# Changing a nanobody against General stress protein 16U

The target, General stress protein 16U: MTISLAKGQKVDLTKTNPGLSKVVVGLGWDTNKYDGGHDFDLDSSVFLLDAAGKCASPNDFIFYNQLEGGNGSVVHSGDNLTGAGEGDDENVKVNLSAVPANIDKISFVITIHDAEARSQNFGQVSNAFVRIVNEETNEELIRYDLAEDFSIETAIIAGELYRHNGEWKFSAIGSGYQGGLARIATDYGLQVG

The starting nanobody, numbered sequentially rather than by an antibody scheme: QVQLQESGGGLVQPGGSLRLSCAASGFDFGILHNSWVRQAPGEGREWVSSIIGPGGTTYYADSVKGRFTIARDNVKNTLYLLMDSLKSDDTAVYYCARLFPDGTVASWGQGTQVTVSS

This is the structural model for those sequences.
Amino acid sequence: MTISLAKGQKVDLTKTNPGLSKVVVGLGWDTNKYDGGHDFDLDSSVFLLDAAGKCASPNDFIFYNQLEGGNGSVVHSGDNLTGAGEGDDENVKVNLSAVPANIDKISFVITIHDAEARSQNFGQVSNAFVRIVNEETNEELIRYDLAEDFSIETAIIAGELYRHNGEWKFSAIGSGYQGGLARIATDYGLQVG
Amino acid sequence: QVQLQESGGGLVQPGGSLRLSCAASGFDFGILHNSWVRQAPGEGREWVSSIIGPGGTTYYADSVKGRFTIARDNVKNTLYLLMDSLKSDDTAVYYCARLFPDGTVASWGQGTQVTVSS
Repeated sequence: MTISLAKGQKVDLTKTNPGLSKVVVGLGWDTNKYDGGHDFDLDSSVFLLDAAGKCASPNDFIFYNQLEGGNGSVVHSGDNLTGAGEGDDENVKVNLSAVPANIDKISFVITIHDAEARSQNFGQVSNAFVRIVNEETNEELIRYDLAEDFSIETAIIAGELYRHNGEWKFSAIGSGYQGGLARIATDYGLQVG
Repeated sequence: QVQLQESGGGLVQPGGSLRLSCAASGFDFGILHNSWVRQAPGEGREWVSSIIGPGGTTYYADSVKGRFTIARDNVKNTLYLLMDSLKSDDTAVYYCARLFPDGTVASWGQGTQVTVSS
């Protein structure tokens, strides 16, 4: 049974699903075509964070040009150039039991590719969501549909997986960032200048 | 802090050529877009070219395709922009940059002036 989340809601994942380790984090969105007839090009990114909420190195930034992190425990599906299609536009596979102990949180981010150069923002994107699927059973466990208007933002933190008392939980975030990946990366301790 | 330092700019006649260099120190190389961005007087910033990934795939703005070549030397930790068939419209300050996939800037150089005039 899928748990539908509201912004700011946190839910148990491994505690309520004993034996769960392999999950697929699905990210999806719909786009409008207002930029002279061209489709929006969206990307997903993953940040692996320590207990202080920081990346230990640039290797903890996972995206289409760096597909693996966490010693292979976190694997990005790669770039979806069109963003078209049904269901998940991009997937991130996570083996929760294999995530290194120094990784406390895994943050899932959706961004508009070349947003500044194209004068685009999330006010032109709708129906963004994040969901968690048990890879072994193909059961959708958790879904968060971002209902908020991100009319000036170019990046969104959709949600986080995080450790709590020896278990994994999920937090629905839904926070928009006008400063894009540069701002998010700075907040996560990656040096940006 | 990682520093990016451009060089090789100058005054050149239309149709001429220049080679820009960007030296990087202490920066994690190869996970972000290694890019050239330019800014003409009174204009916003314009992305020019990027070289991406370990395979060195190159990308160019339409305005410079066929005239400019981006290259990277991982041994010298240096990014290059070879500019041929220069036009007055190419007059700008050229910055080397590290860009995130959404085009936001992770780091900038100080810039080097390129002036194309008769």

Every structure and binding effect described here is computed, not measured.

1. Is the F100S variant predicted to bind less well than the starting design? Yes, less well. F100, in the binder's CDR3 loop, rests against a hydrophobic patch formed by target F61, L181, A182, A185 and V192. With serine, the binder has no reliable placement, probably because a small polar side chain cannot cover that surface. The starting design remains the current lead.

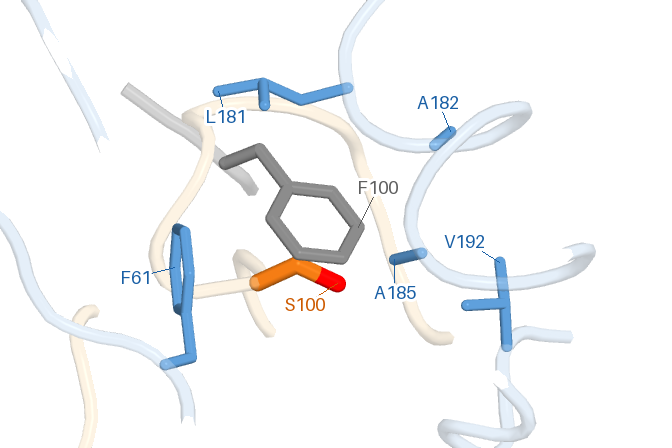
F100S laid onto the earlier pose near target F61, L181, A182, A185 and V192, with the old side chain gray, the new one orange and target residues blue. Throughout, dashed lines are the polar contacts of just the one model drawn; the text follows the consensus of the predictions, so the two can differ.

2. How does G103W alter the interaction? It strengthens predicted binding, and this variant becomes the current lead. The CDR3 glycine only grazes target D114 and E116, and the tryptophan finds no steady partner, so local contacts do not explain the gain. The whole binder shifts: its L4 meets target G193, and its F27 meets target F61 and L190, while hydrogen bonds to target Y64, A115 and G193 disappear.

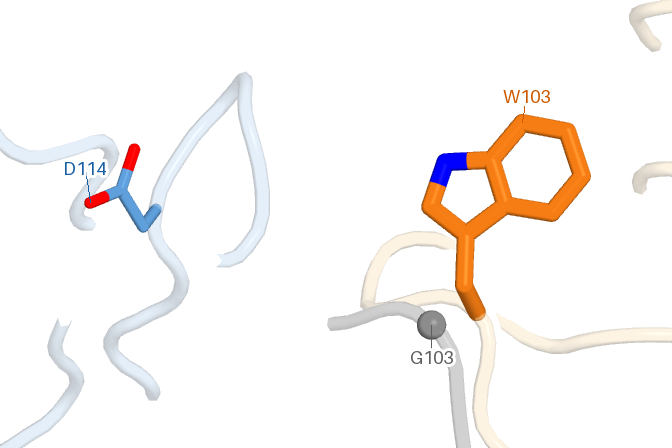
G103W beside target D114.

3. Is P101N beneficial, detrimental or neutral? It is predicted to be strongly detrimental. In CDR3, P101 nestles against target F61, F63, Y64 and L181, whereas the asparagine variant finds no convincing fit. Proline offers a nonpolar ring to these largely aromatic neighbors and restricts the loop's backbone, and losing either property could matter.

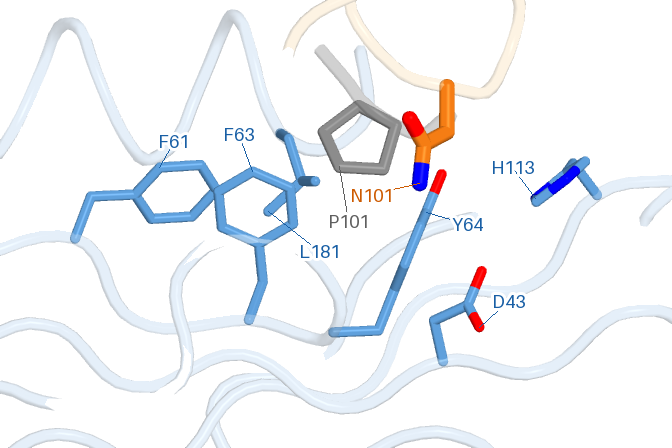
P101N laid onto the earlier pose among target F61, F63, Y64 and L181.

4. Is the F100W variant expected to bind less well than the current lead? Yes, less well. Binder F100 now touches target L190 as well as its original hydrophobic patch, and tryptophan leaves the docking uncertain. Since serine also loses ground, the patch seems to select for size and shape along with nonpolar character.

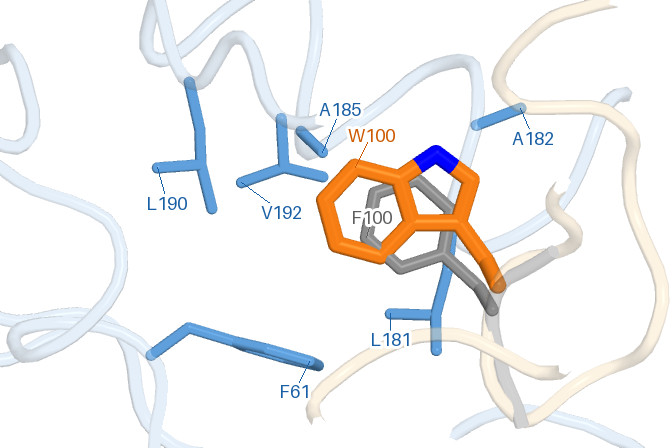
F100W with target F61, L181, A182, A185, L190 and V192.

5. What does H33P/N34M/P54R do to the interaction? It greatly weakens predicted binding. In CDR1, H33 brushes target Y64 and N34 has no lasting contact, while P54 in CDR2 leans on target N65. The variant cannot be placed with confidence. Adding a proline to one loop and removing one from another may reshape both, but the trial does not separate these changes.

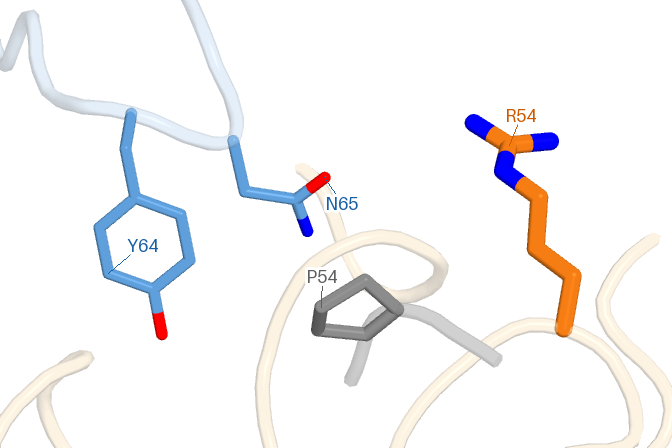
P54R laid onto the earlier pose near target Y64 and N65.

6. Does L32F/N34M/P54N help, hurt or make no difference? It hurts predicted binding badly. In the current lead, CDR1 residue L32 lies against target F63, binder P54 meets target N65, and binder N34 has no steady partner. No dependable arrangement emerges after the changes. This trial and the previous one both replace N34 and P54, which casts suspicion on those positions without isolating either.

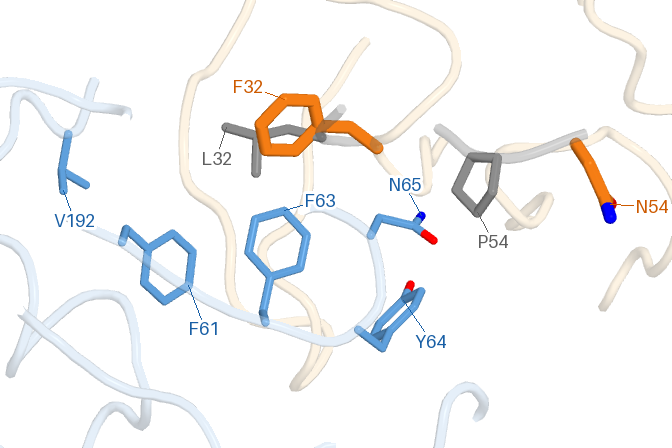
L32F and P54N with target F61, F63, Y64, N65 and V192.

7. Does the T104M variant bind less well than the current lead in the predictions? Yes, far less well. T104 in CDR3 sits against target A182 and hydrogen-bonds to its backbone. Methionine is longer and has no hydroxyl, so a lost hydrogen bond or crowding at this target helix could explain why the binder no longer settles into a clear position.

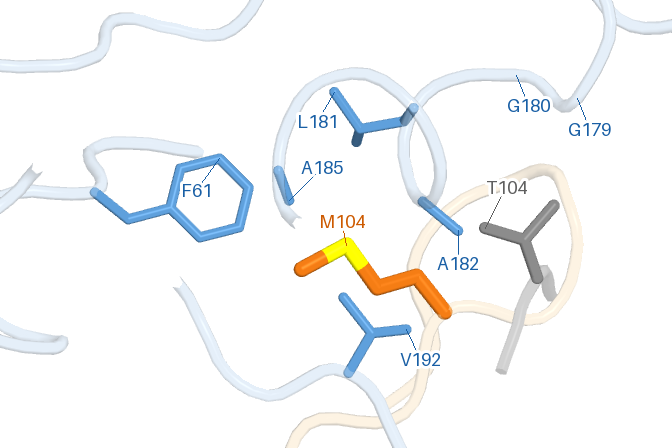
T104M near target G179, G180, L181, A182 and A185.

8. How does G30T affect the interaction? The modelled interaction is diminished. This CDR1 position keeps its backbone hydrogen bond to target N65. Elsewhere, binder W103 gains contact with target D114, while binder P54 loses contact with target N65. Threonine allows fewer backbone shapes than glycine, so it may disturb how the neighboring loops sit.

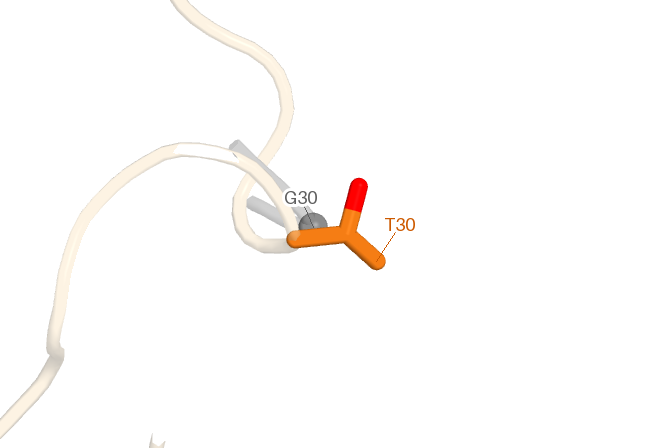
G30T, with no target residue close enough to be drawn.

9. Is G26L/P101M/V105L a gain, a loss or neither? It is a large predicted loss. G26 in CDR1 only skims target P58 and V192, and V105 in CDR3 skims target A182, but binder P101 is well seated against the target's aromatic cluster. The variant has no trustworthy placement. Trial 3 makes the missing proline a plausible cause, though the other changes may contribute.

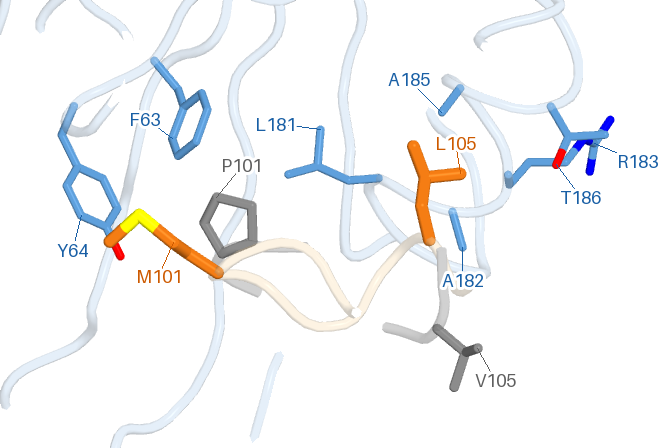
P101M and V105L laid onto the earlier pose near target F63, Y64, L181 and A182.

10. Is the G30K variant predicted to bind less well than the current lead? Yes, less well. Binder G30 hydrogen-bonds through its backbone to target N65, and with lysine the complex is too uncertain to assign contacts. Threonine and lysine differ in shape and charge, yet both fall short, suggesting that glycine's small size or flexibility is useful here.

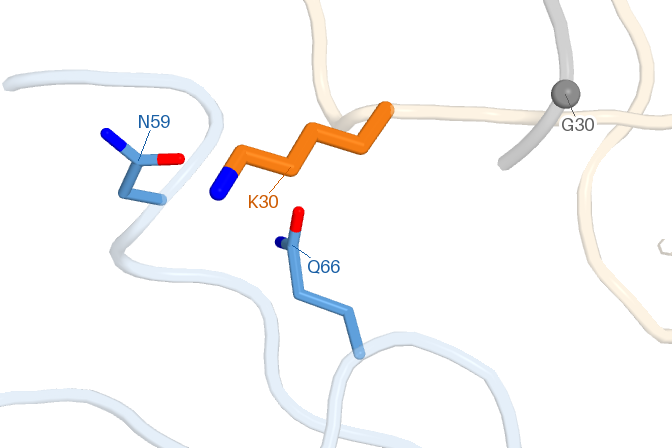
G30K laid onto the earlier pose near target N59 and Q66.

11. How does G53S/D102M/A106M alter the interaction? It sharply reduces predicted binding. G53 in CDR2 lightly touches target N65. In CDR3, D102 lies against target L181 and hydrogen-bonds to its backbone, while A106 meets target V192. The variant lacks a clear binding mode. Methionine cannot reproduce aspartate's side-chain hydrogen bonding, which is one possible reason among these simultaneous changes.

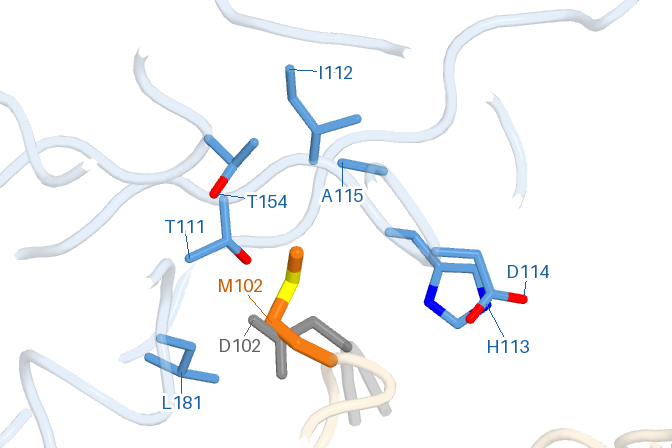
D102M with target T111, H113, D114 and L181.

12. Is P101K beneficial, detrimental or neutral? It is strongly detrimental in the prediction. The binder proline's snug fit against target F61, F63, Y64 and L181 gives way to an unresolved docking. Burying lysine's charge there is probably costly, and the similar result with uncharged asparagine suggests that the compact, rigid ring itself matters.

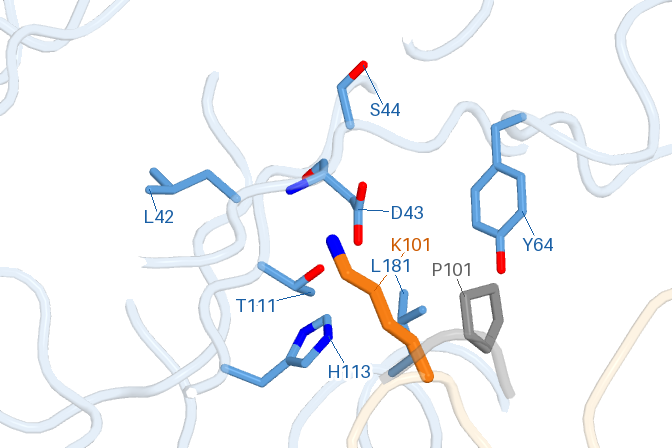
P101K laid onto the earlier pose near target D43, Y64, H113 and L181.

13. Is the G53A variant expected to bind less well than the current lead? No, it is predicted to bind better, and G53A joins G103W in the current lead. Glycine grazes target N65, and alanine lightly reaches target Y64 too. Neighboring binder P54 now rests on Y64, although binder F27 loses target F61 and L190, and binder F100 loses target V192. The added methyl group may help by steadying CDR2 against the target loop.

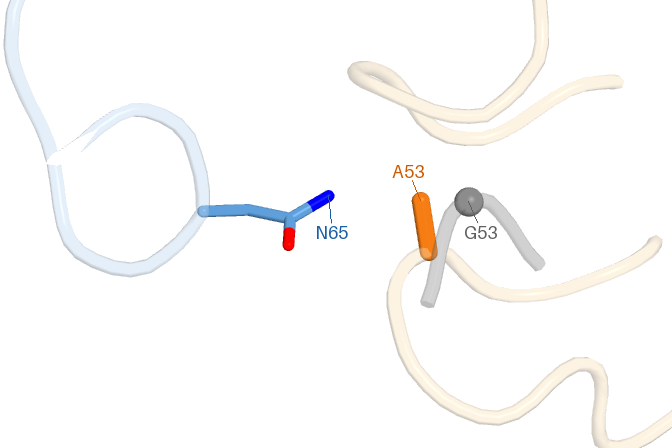
G53A beside target N65.

14. What does G30H/P101Q/D102W do to the interaction? The computed interaction is much weaker. In the current lead, binder G30, P101 and D102 make backbone hydrogen bonds to target N65, H113 and D114, respectively, and D102 also bonds to the backbone of target L181. The variant has no credible docking. Earlier single changes at 30 and 101 are already unfavorable, so the loss cannot be pinned on the bulky tryptophan.

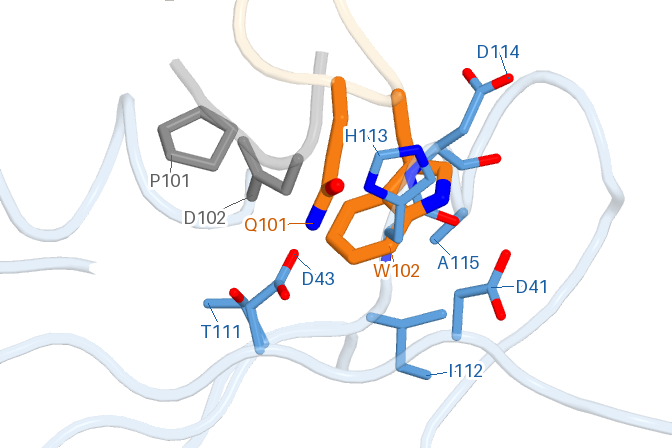
P101Q and D102W laid onto the earlier pose near target D43, T111, H113 and D114.

15. Does P54S/W103F/A106G help, hurt or make no difference? It hurts predicted binding greatly. Binder P54 rests on target Y64 and N65, and binder A106 brushes target V192. Binder W103 by now lies against target H113 and D114, with a hydrogen bond to H113. The variant's position is uncertain. Phenylalanine lacks tryptophan's ring NH, and serine and glycine may loosen their loops, so any of the changes could contribute.

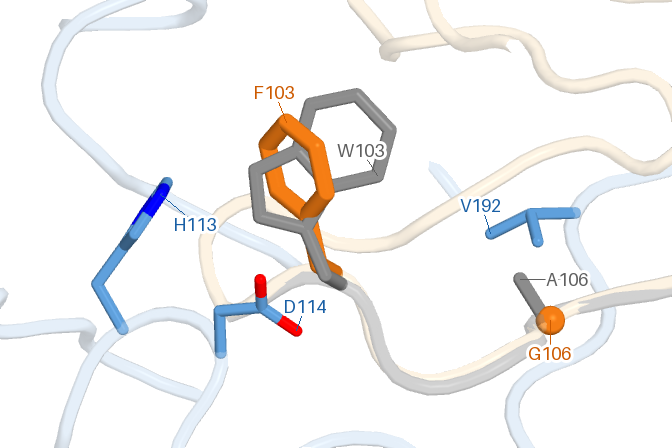
W103F and A106G with target H113, D114 and V192.

16. Is the G30K/L32F/W103G variant predicted to bind less well than the current lead? Yes, far less well. Binder position 30 loses its hydrogen bond to target N65, position 32 keeps target F63 but loses V192, and position 103 now only skims target H113 and D114. Contacts shift elsewhere too, and new hydrogen bonds from binder V2 to target Q191 and binder H33 to target Y64 evidently do not compensate. The trial repeats the unfavorable G30K and undoes the favorable G103W, so the loss may have several sources.

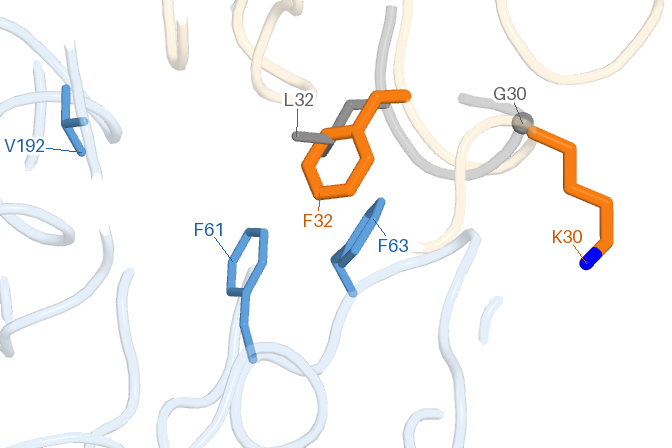
L32F and G30K with target F61, F63 and V192.

17. How does L32F alone alter the interaction? It greatly diminishes the predicted interaction. Binder L32 touches both F63 and V192 on the target, while the phenylalanine variant cannot be reliably positioned. Both side chains are hydrophobic, so the larger, flat ring probably fits poorly with the surrounding residues as they stand.

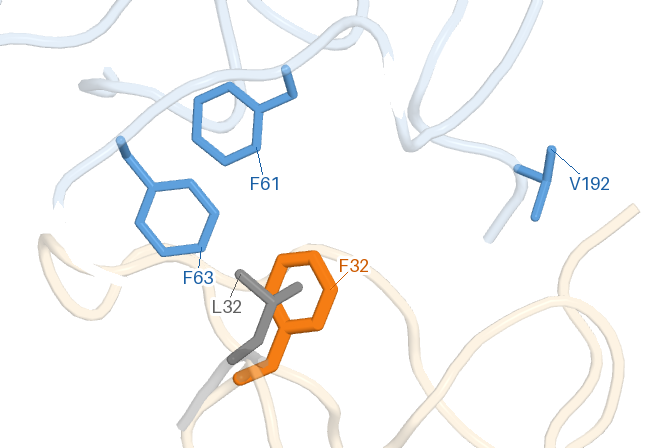
L32F near target F61, F63 and V192.

18. Is L32F/H33D/I52K beneficial, detrimental or neutral? It is predicted to be beneficial, and all three changes enter the current lead. Binder F32 keeps contact with target F63 but gives up V192. D33 in CDR1 and K52 in CDR2 both hydrogen-bond to target Y64, which H33 only brushes and I52 does not steadily touch. Binder V2 gains target Q191 and binder I31 gains target N65, while binder G30 loses its bond to N65 and binder F27 leaves target P58 and V192. Since L32F alone is strongly unfavorable, one or both polar changes probably create a setting that accommodates the ring.

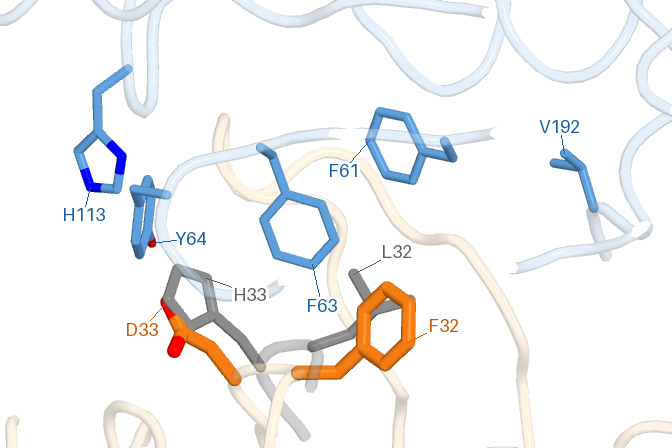
L32F and H33D with target F61, F63, Y64, H113 and V192.

The best design overall carries L32F/H33D/I52K/G53A/G103W. It is predicted to bind far better than the start, with moderate confidence in its modelled interface.

Its sequence: QVQLQESGGGLVQPGGSLRLSCAASGFDFGIFDNSWVRQAPGEGREWVSSIKAPGGTTYYADSVKGRFTIARDNVKNTLYLLMDSLKSDDTAVYYCARLFPDWTVASWGQGTQVTVSS

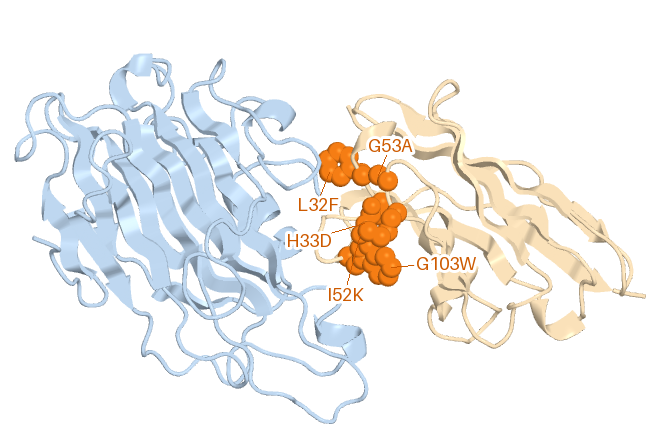
The whole final complex, with the target pale blue, the binder pale orange and side chains that differ from the start shown as orange spheres.

What does this target want from a binder? The predictions favor a CDR3 that covers its hydrophobic surface with closely fitting side chains. That means phenylalanine at binder position 100, against target F61, L181, A182, A185 and V192, and proline at 101, against target F61, F63, Y64 and L181. Beside them, short polar side chains hydrogen-bond to the target backbone, binder D102 to L181 and binder T104 to A182, although D102 is never changed alone. Tryptophan is favored over glycine at binder position 103, where it ends up against target H113 and D114.

The other loops engage the target stretch from F63 to Q66, with binder I31 and F32 lying against F63. Here the predictions favor small residues at binder positions 30 and 53, glycine and alanine respectively, and hydrogen-bonding partners for target Y64, supplied together by binder D33 and K52.

The predictions argue against replacing binder P101, putting serine or tryptophan at 100, trading T104 for a long nonpolar side chain, or adding bulk at 30. They also disfavor L32F on its own: that ring appears in an improved design only alongside H33D and I52K, so it has to be judged with its neighbors.